Designing a nanobody against a universal stress protein

A methionine sits on a helix of a universal stress protein from Cupriavidus, and a nanobody gathers side chains from its framework and two of its loops around it. That protein is our target, and the 122-residue nanobody is our binder. Structures and outcomes alike are computed, not measured: each effect on binding is judged from a predicted interface.

The target sequence: MFKTILVAIDGSRSAERALDQAIDIARAMQSRIEVLHITVDPDFLFDTSVLAPMEIRNRMIERGKKVLNVADERLRAAGVTHRATLLEESATPGQVPSVICMHADATNADLIVMGTHGLRGIRRLVLGSAAEGVIRQTAKPVLLVKSELPE

The starting nanobody: QVQLQESGGGLVQAGDSLRLSCTTSGSFFRYFTFGWFRQAPGEEREFGASIGSHGDTKYADSVKGRFTISRDNAKNTVYLQMNSLKAEDTAVYYCAARLGRIVTGPDKYDYWGQGTQVTVSS

Backbone model:
């Protein structure tokens, strides 16, 4: 049924749980996983007024490589066929859903799996902006995974 | 829905020059790494040249110094300038695109054009 699963990850707890869920599905269905990490505009993660632009870019790329290396290790340990993709050109938060949907089309993904929230973890919202945008833009099935419920 | 369209192929004489173009639809051009690959009859698709989203380039040894890849983000177009063409350059040339850094394996590219024939007669 699901032959190719796209998992969008950013190092957040909900994304880590999204990868766990995708692994379980892929093992049950013998799916392959396309793992995507999108480098976002660093102004959302750092005060860029005090860092040189090339230093900011390098930190974001190195952070993205670490996120994908962890995912790669987990996927290999689980015996899941996969490919990891790092978007090195920064995307604004508004562009993130469109990039996810485009890559899902490119890879012929049958299912998109992602966390409900990103690194900022705006808990009073039901969904983060990336998850909301993906749901609005794609007709593909989307599985949203929560990290935890607030008390 | 990203679509790639090659143009500029044709029949030329050895020593001639030819410029291939690859246009993309949509608004994602600036995120892509582009590659030009070529395939002669009965052979596997071979890496020729690639250009990353920030302008870095890579060339196969067989074309280095003769081919130049470039991109124009305003026109959503990638070019391959082919100089000093040889009979062994005869092939179908494919434009390909991916997210992420330059790689040379065709299996790593997710978008492909239909190809344009380049024939170099001696």
């Amino acid at each position: 049924m699901f032959k190719t699963i796209l998992v969008a990850i950013d190092g957040s707890r909900s994304a880590e749980r999204a990868l766990d869920q995708a692994i379980d599905i892929a093992r049950a269905m013998q799916s392959r996983i396309e793992v995507l990490h999108i480098t976002v505009d660093p102004d959302f993660l750092f005060d860029t007024s005090v860092l040189a632009p090339m230093e900011i870019r390098n930190r974001m790329i190195e952070r993205g490589k670490k996120v994908l290396n962890v995912a790669d290790e987990r996927l290999r340990a689980a015996g899941v066929t996969h490919r990891a993709t790092l978007l090195e050109e920064s995307a604004t938060p508004g562009q993130v859903p469109s990039v996810i949907c485009m890559h899902a089309d490119a890879t012929n993904a049958d299912l998109i799996v992602m966390g409900t929230h990103g690194l900022r973890g705006i808990r009073r919202l039901v969904l983060g902006s990336a998850a909301e945008g993906v749901i609005r833009q794609t007709a593909k099935p989307v599985l949203l995974v929560k990290s935890e419920l607030p008390e | 829905q990203v679509q790639l369209q090659e143009s500029g192929g044709g029949l030329v004489q050895a020593g001639d020059s030819l410029r291939l173009s690859c246009t993309t639809s949509g608004s994602f051009f600036r995120y892509f790494t582009f590659g030009w690959f070529r395939q002669a009859p009965g052979e596997e698709r071979e890496f020729g040249a690639s250009i990353g989203s920030h302008g870095d380039t890579k060339y196969a040894d067989s074309v280095k110094g003769r081919f130049t890849i470039s991109r124009d983000n305003a026109k959503n177009t990638v070019y391959l300038q082919m100089n000093s063409l040889k009979a062994e350059d005869t092939a179908v040339y494919y434009c390909a695109a991916r997210l992420g850094r330059i790689v040379t394996g065709p299996d790593k590219y997710d978008y492909w054009g239909q190809g344009t024939q380049v024939t170099v007669s001696s």

Numbering runs sequentially along each chain, without an antibody scheme. The methionine is target Met102, and the binder's Val2, Phe28, Phe32 and Leu99 all rest against it, while Tyr111 hydrogen-bonds to its backbone. Binder Tyr31 lies across a neighbouring patch. Two salt bridges join binder Arg30 to target Glu89 and binder Asp110 to target Arg83. Each design makes one mutation in the baseline, the best design so far.

Y31F comes first, and the verdict is a predicted gain. In the binder's CDR1 loop, Tyr31 touches target Leu87, Glu89, Ala91, Gln95 and Val99, and phenylalanine keeps all of them. The ring seems sufficient for this partly greasy patch, with no need for the hydroxyl. Elsewhere, binder Arg30 gains a hydrogen bond to the backbone of target Ser90, and binder Arg98 comes near the similarly charged target Arg83. Phe31 joins the baseline.

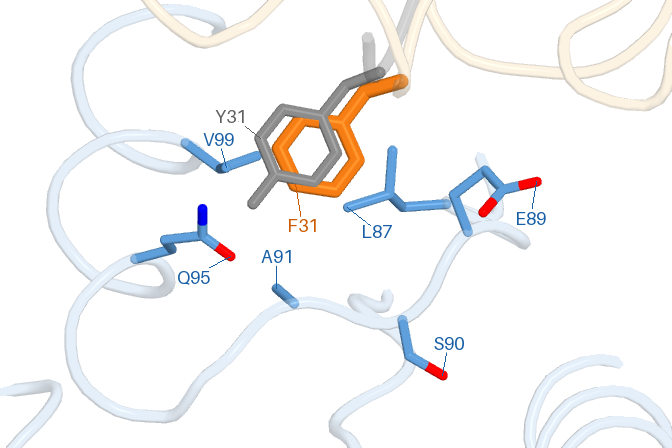
Y31F, with the old side chain in gray, the new one in orange, and target Leu87, Glu89, Ser90, Ala91, Gln95 and Val99 in blue. Each close-up shows one of several predicted models, with close polar atoms joined by dashes; only those that persist from model to model count as bonds in the text.

Under L99E, predicted binding is far worse. Leu99, in the binder's CDR3, nestles against target Leu87, Met102 and His103, between a strand and a helix. The glutamate variant cannot be placed reliably, so its contacts are unknown. Burying a charge among largely nonpolar neighbours is probably costly.

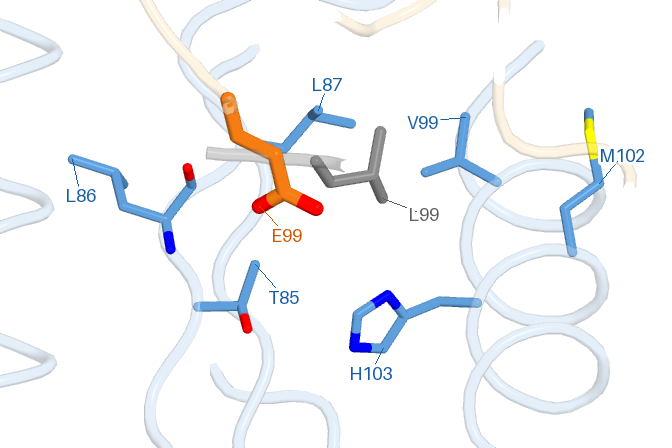
L99E beside target Leu87, Val99, Met102 and His103.

The L99A binder is expected to be much looser than the baseline, and its position on the target is also uncertain. Alanine brings no charge, so charge alone cannot explain both losses. The likely common cause is removal of leucine's hydrophobic bulk, and Leu99 stays.

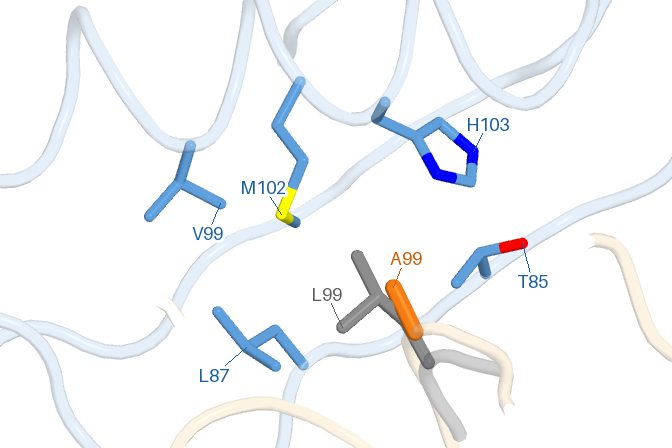
L99A with target Thr85, Leu87, Val99, Met102 and His103.

K108Y, placed in the baseline, leaves predicted binding about where it was. Lys108 in the binder's CDR3 only grazes target Arg83, whereas the tyrosine's backbone hydrogen-bonds to it. Meanwhile, binder His54 stops resting against target Glu89. These changes may offset each other, or neither may matter much. The mutation is not kept.

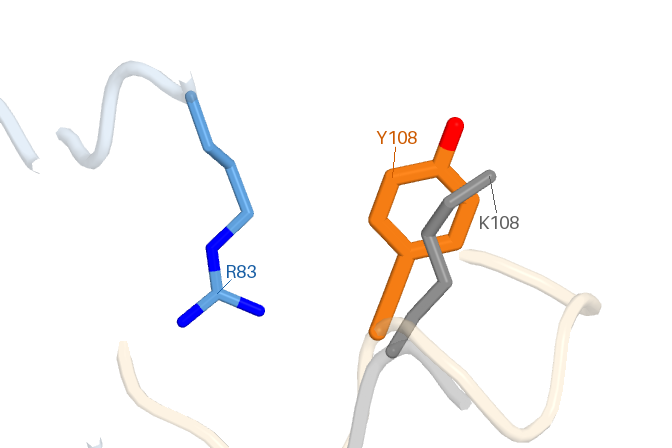
K108Y next to target Arg83.

F31I is predicted to make the binder far weaker. The ring that spans the target from Leu87 to Val99 is gone, and no dependable bound arrangement emerges. Isoleucine is hydrophobic too, which suggests that shape and reach matter here.

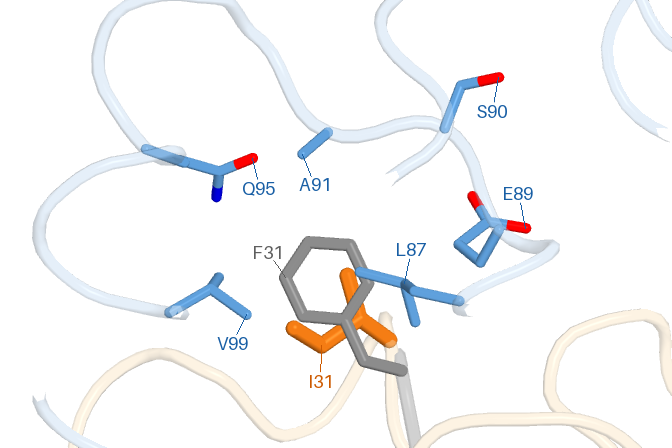
F31I among target Leu87, Glu89, Ala91, Gln95 and Val99.

With K108E, the modelled interaction benefits greatly. The lysine's glancing contact with target Arg83 becomes a hydrogen bond from the backbone of Glu108, while binder Tyr111 loses its packing against target Met102. Tyrosine at 108 makes a backbone bond too, without a gain, so charge is the likelier explanation: a negative side chain now replaces a positive one near an arginine. Glu108 joins Phe31 in the baseline.

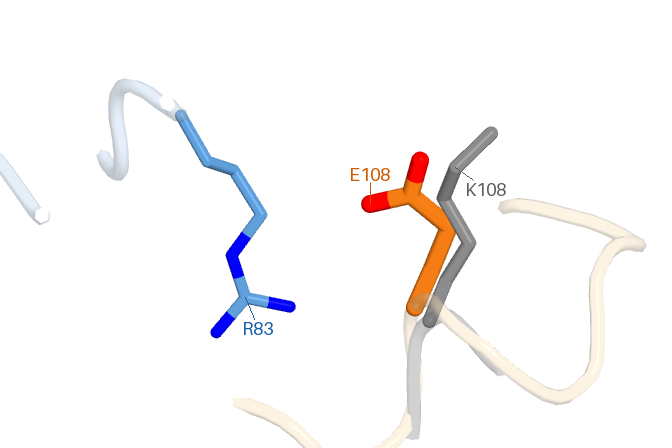
K108E next to target Arg83.

For F31L, the verdict is a predicted loss. Of the phenylalanine's target partners, leucine keeps only Glu89, giving up Leu87, Ala91, Gln95 and Val99. Binder Tyr111 settles back against target Met102, but that apparently cannot make up for the uncovered patch.

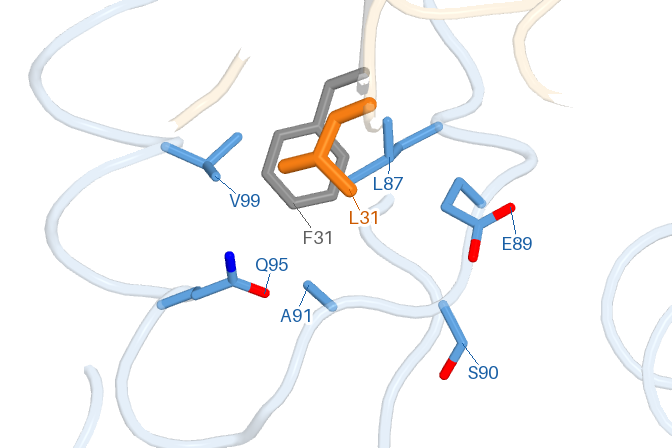
F31L among target Leu87, Glu89, Ala91, Gln95 and Val99.

Under F32I, computed binding is worse. Phe32 in the binder's CDR1 leans on target Met102, while isoleucine finds no lasting contact with the target. Aromatic rings pair well with methionine's polarizable sulfur, and the shorter, branched replacement probably cannot reach it.

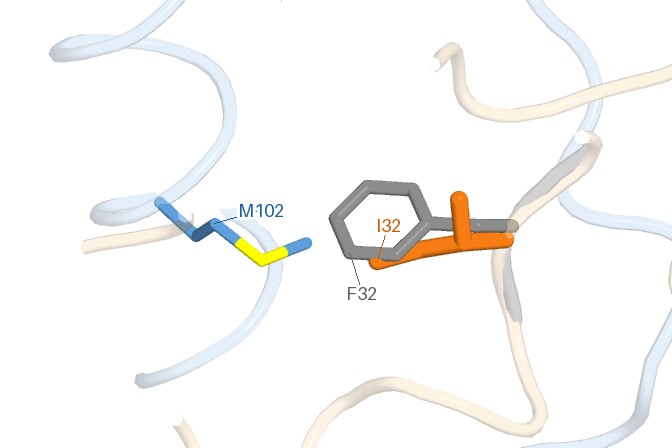
F32I beside target Met102.

The S53R binder is expected to be much looser than the baseline. Ser53 in CDR2 just brushes target Glu89, and arginine lies against it without forming a salt bridge. Next door, binder His54 loses its hydrogen bonds to target Arg57 and Glu89, along with its packing against Arg57. The bulky newcomer seems to disturb its neighbour, which would outweigh any charge attraction.

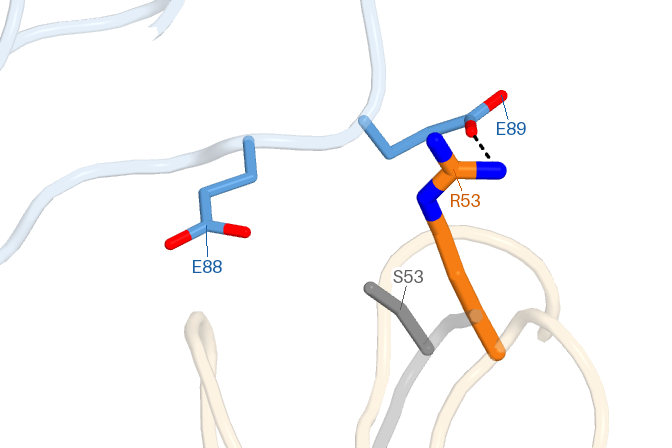
S53R with target Glu88 and Glu89.

E108R, placed in the baseline, shifts predicted binding sharply for the worse. The backbone hydrogen bond to target Arg83 disappears, and two positive side chains now sit close together. This supports the idea that charge matters at binder position 108, and the glutamate stays.

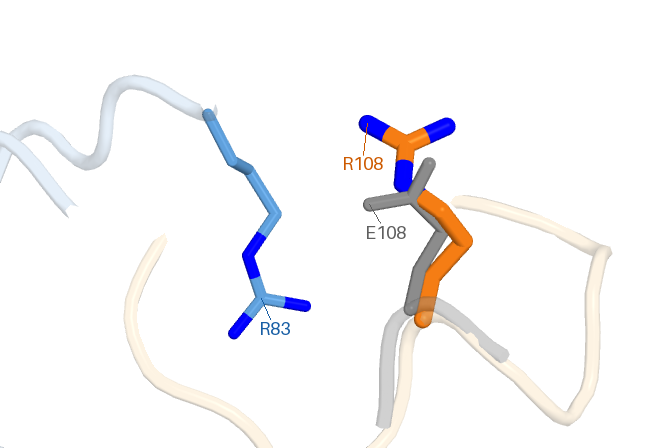
E108R next to target Arg83.

F31I, now tried with Glu108 present, is again predicted to make the binder far weaker. This time the contacts can be read: isoleucine holds on to target Leu87 and Glu89 but misses Ala91, Gln95 and Val99. Binder Arg30 also loses a hydrogen bond to target Gln95. Isoleucine appears too short to span the patch.

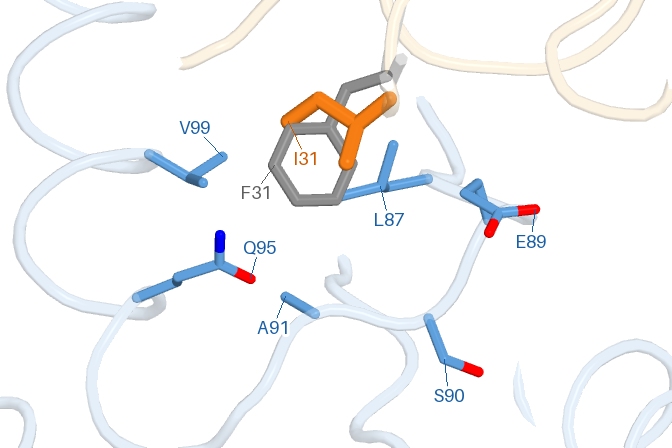
F31I with target Leu87, Glu89, Ser90, Ala91, Gln95 and Val99.

With R98G, the modelled interaction suffers. Arg98 in the binder's CDR3 sits near target Arg83, and glycine makes no persistent target contact. Removing a repulsion ought to help, so the contacts do not explain this result. Perhaps the arginine supports the loop's shape, or glycine makes it too flexible.

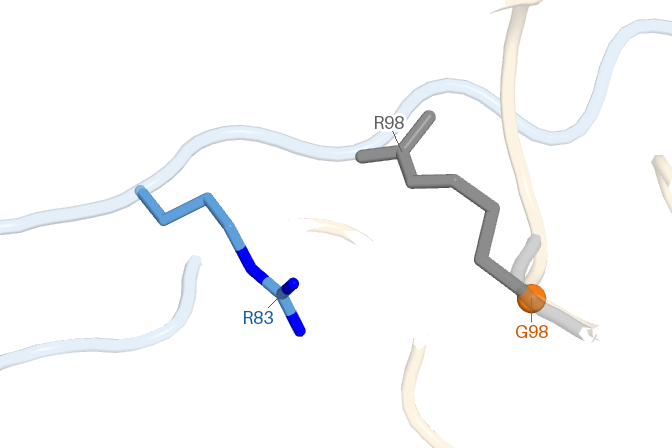
R98G near target Arg83.

For F31T, the verdict is a large predicted loss. Like isoleucine, threonine retains only target Leu87 and Glu89, and the hydrogen bond from binder Arg30 to target Gln95 goes missing. A small polar side chain seems a poor substitute for a broad ring.

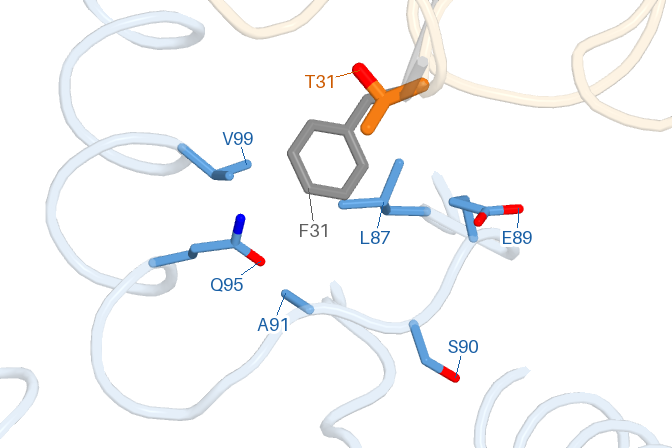
F31T among target Leu87, Glu89, Ala91, Gln95 and Val99.

Under F31V, predicted binding is far worse, and the complex is too uncertain to assign contacts. Valine, threonine and isoleucine all branch right next to the backbone, and all bring large losses. Leucine branches farther out and costs less, which fits a need for reach. Phe31 stays.

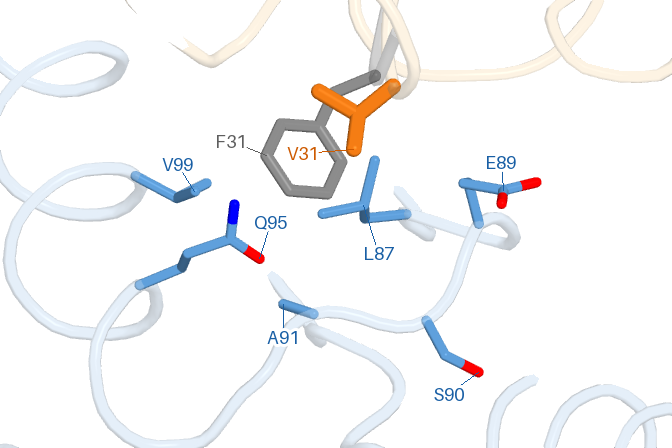
F31V among target Leu87, Glu89, Ala91, Gln95 and Val99.

The D110T binder is expected to be much looser than the baseline. Asp110 in CDR3 forms a salt bridge with target Arg83 and touches target Ala106. Threonine keeps the Ala106 contact but loses the bridge, and binder Glu108 loses its backbone bond to Arg83 as well. The aspartate may anchor this whole stretch of the loop.

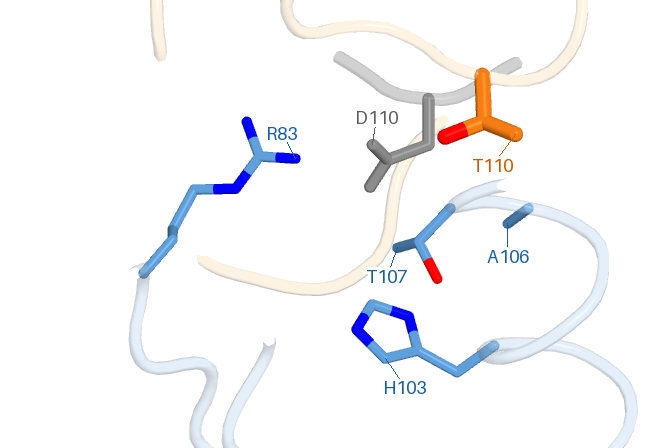
D110T with target Arg83, His103, Ala106 and Thr107.

With Y111V, the modelled interaction benefits. Tyr111 in the binder's CDR3 hydrogen-bonds to the backbone of target Met102 and rests on Ala106, whereas valine only skims Ala106. Those lost contacts do not explain a gain. The smaller residue may let the loop settle differently, since binder Glu108 forms a salt bridge with target Arg83 in this design. Val111 is kept.

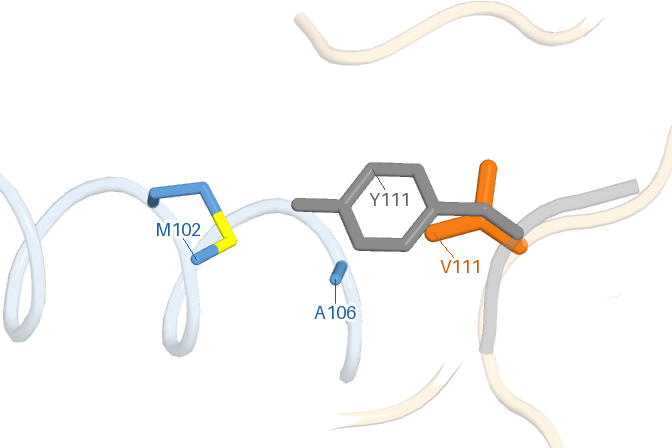
Y111V beside target Met102 and Ala106.

The best design overall is Y31F+K108E+Y111V. It is predicted to bind far better than the starting nanobody, and its interface is modelled with confidence.

Its sequence: QVQLQESGGGLVQAGDSLRLSCTTSGSFFRFFTFGWFRQAPGEEREFGASIGSHGDTKYADSVKGRFTISRDNAKNTVYLQMNSLKAEDTAVYYCAARLGRIVTGPDEYDVWGQGTQVTVSS

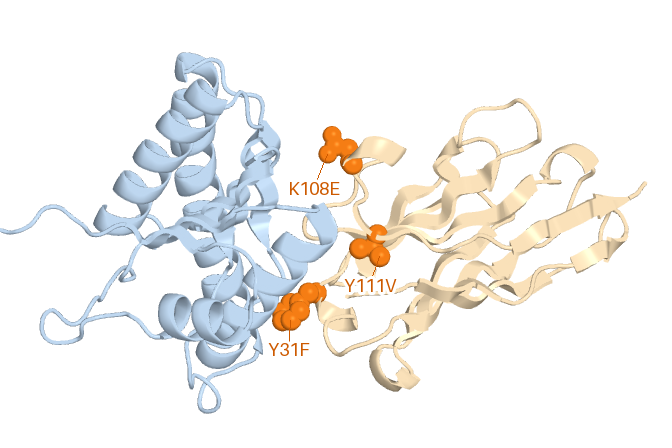
The whole final complex, with the target in pale blue, the binder in pale orange, and the side chains that differ from the start as orange spheres.

Against this target, the predictions favor a hydrophobic core with well-fitted shapes. Binder position 31 does best with phenylalanine, spanning target Leu87, Glu89, Ala91, Gln95 and Val99. Position 32 prefers its aromatic ring against target Met102, and position 99 prefers leucine's bulk against Leu87, Met102 and His103. The binder's Val2, Phe28 and Arg30 also line the interface, though no mutation tests them.

Around target Arg83, the predictions favor acidic side chains, with glutamate at binder position 108 and aspartate at 110, and they prefer valine to tyrosine at 111. They argue against smaller, nonaromatic residues at 31 or 32, a small or acidic residue at 99, a positive charge at 108, and a bulky arginine at 53 beside His54. They also favor keeping Arg98 over glycine, even though its charge looks out of place.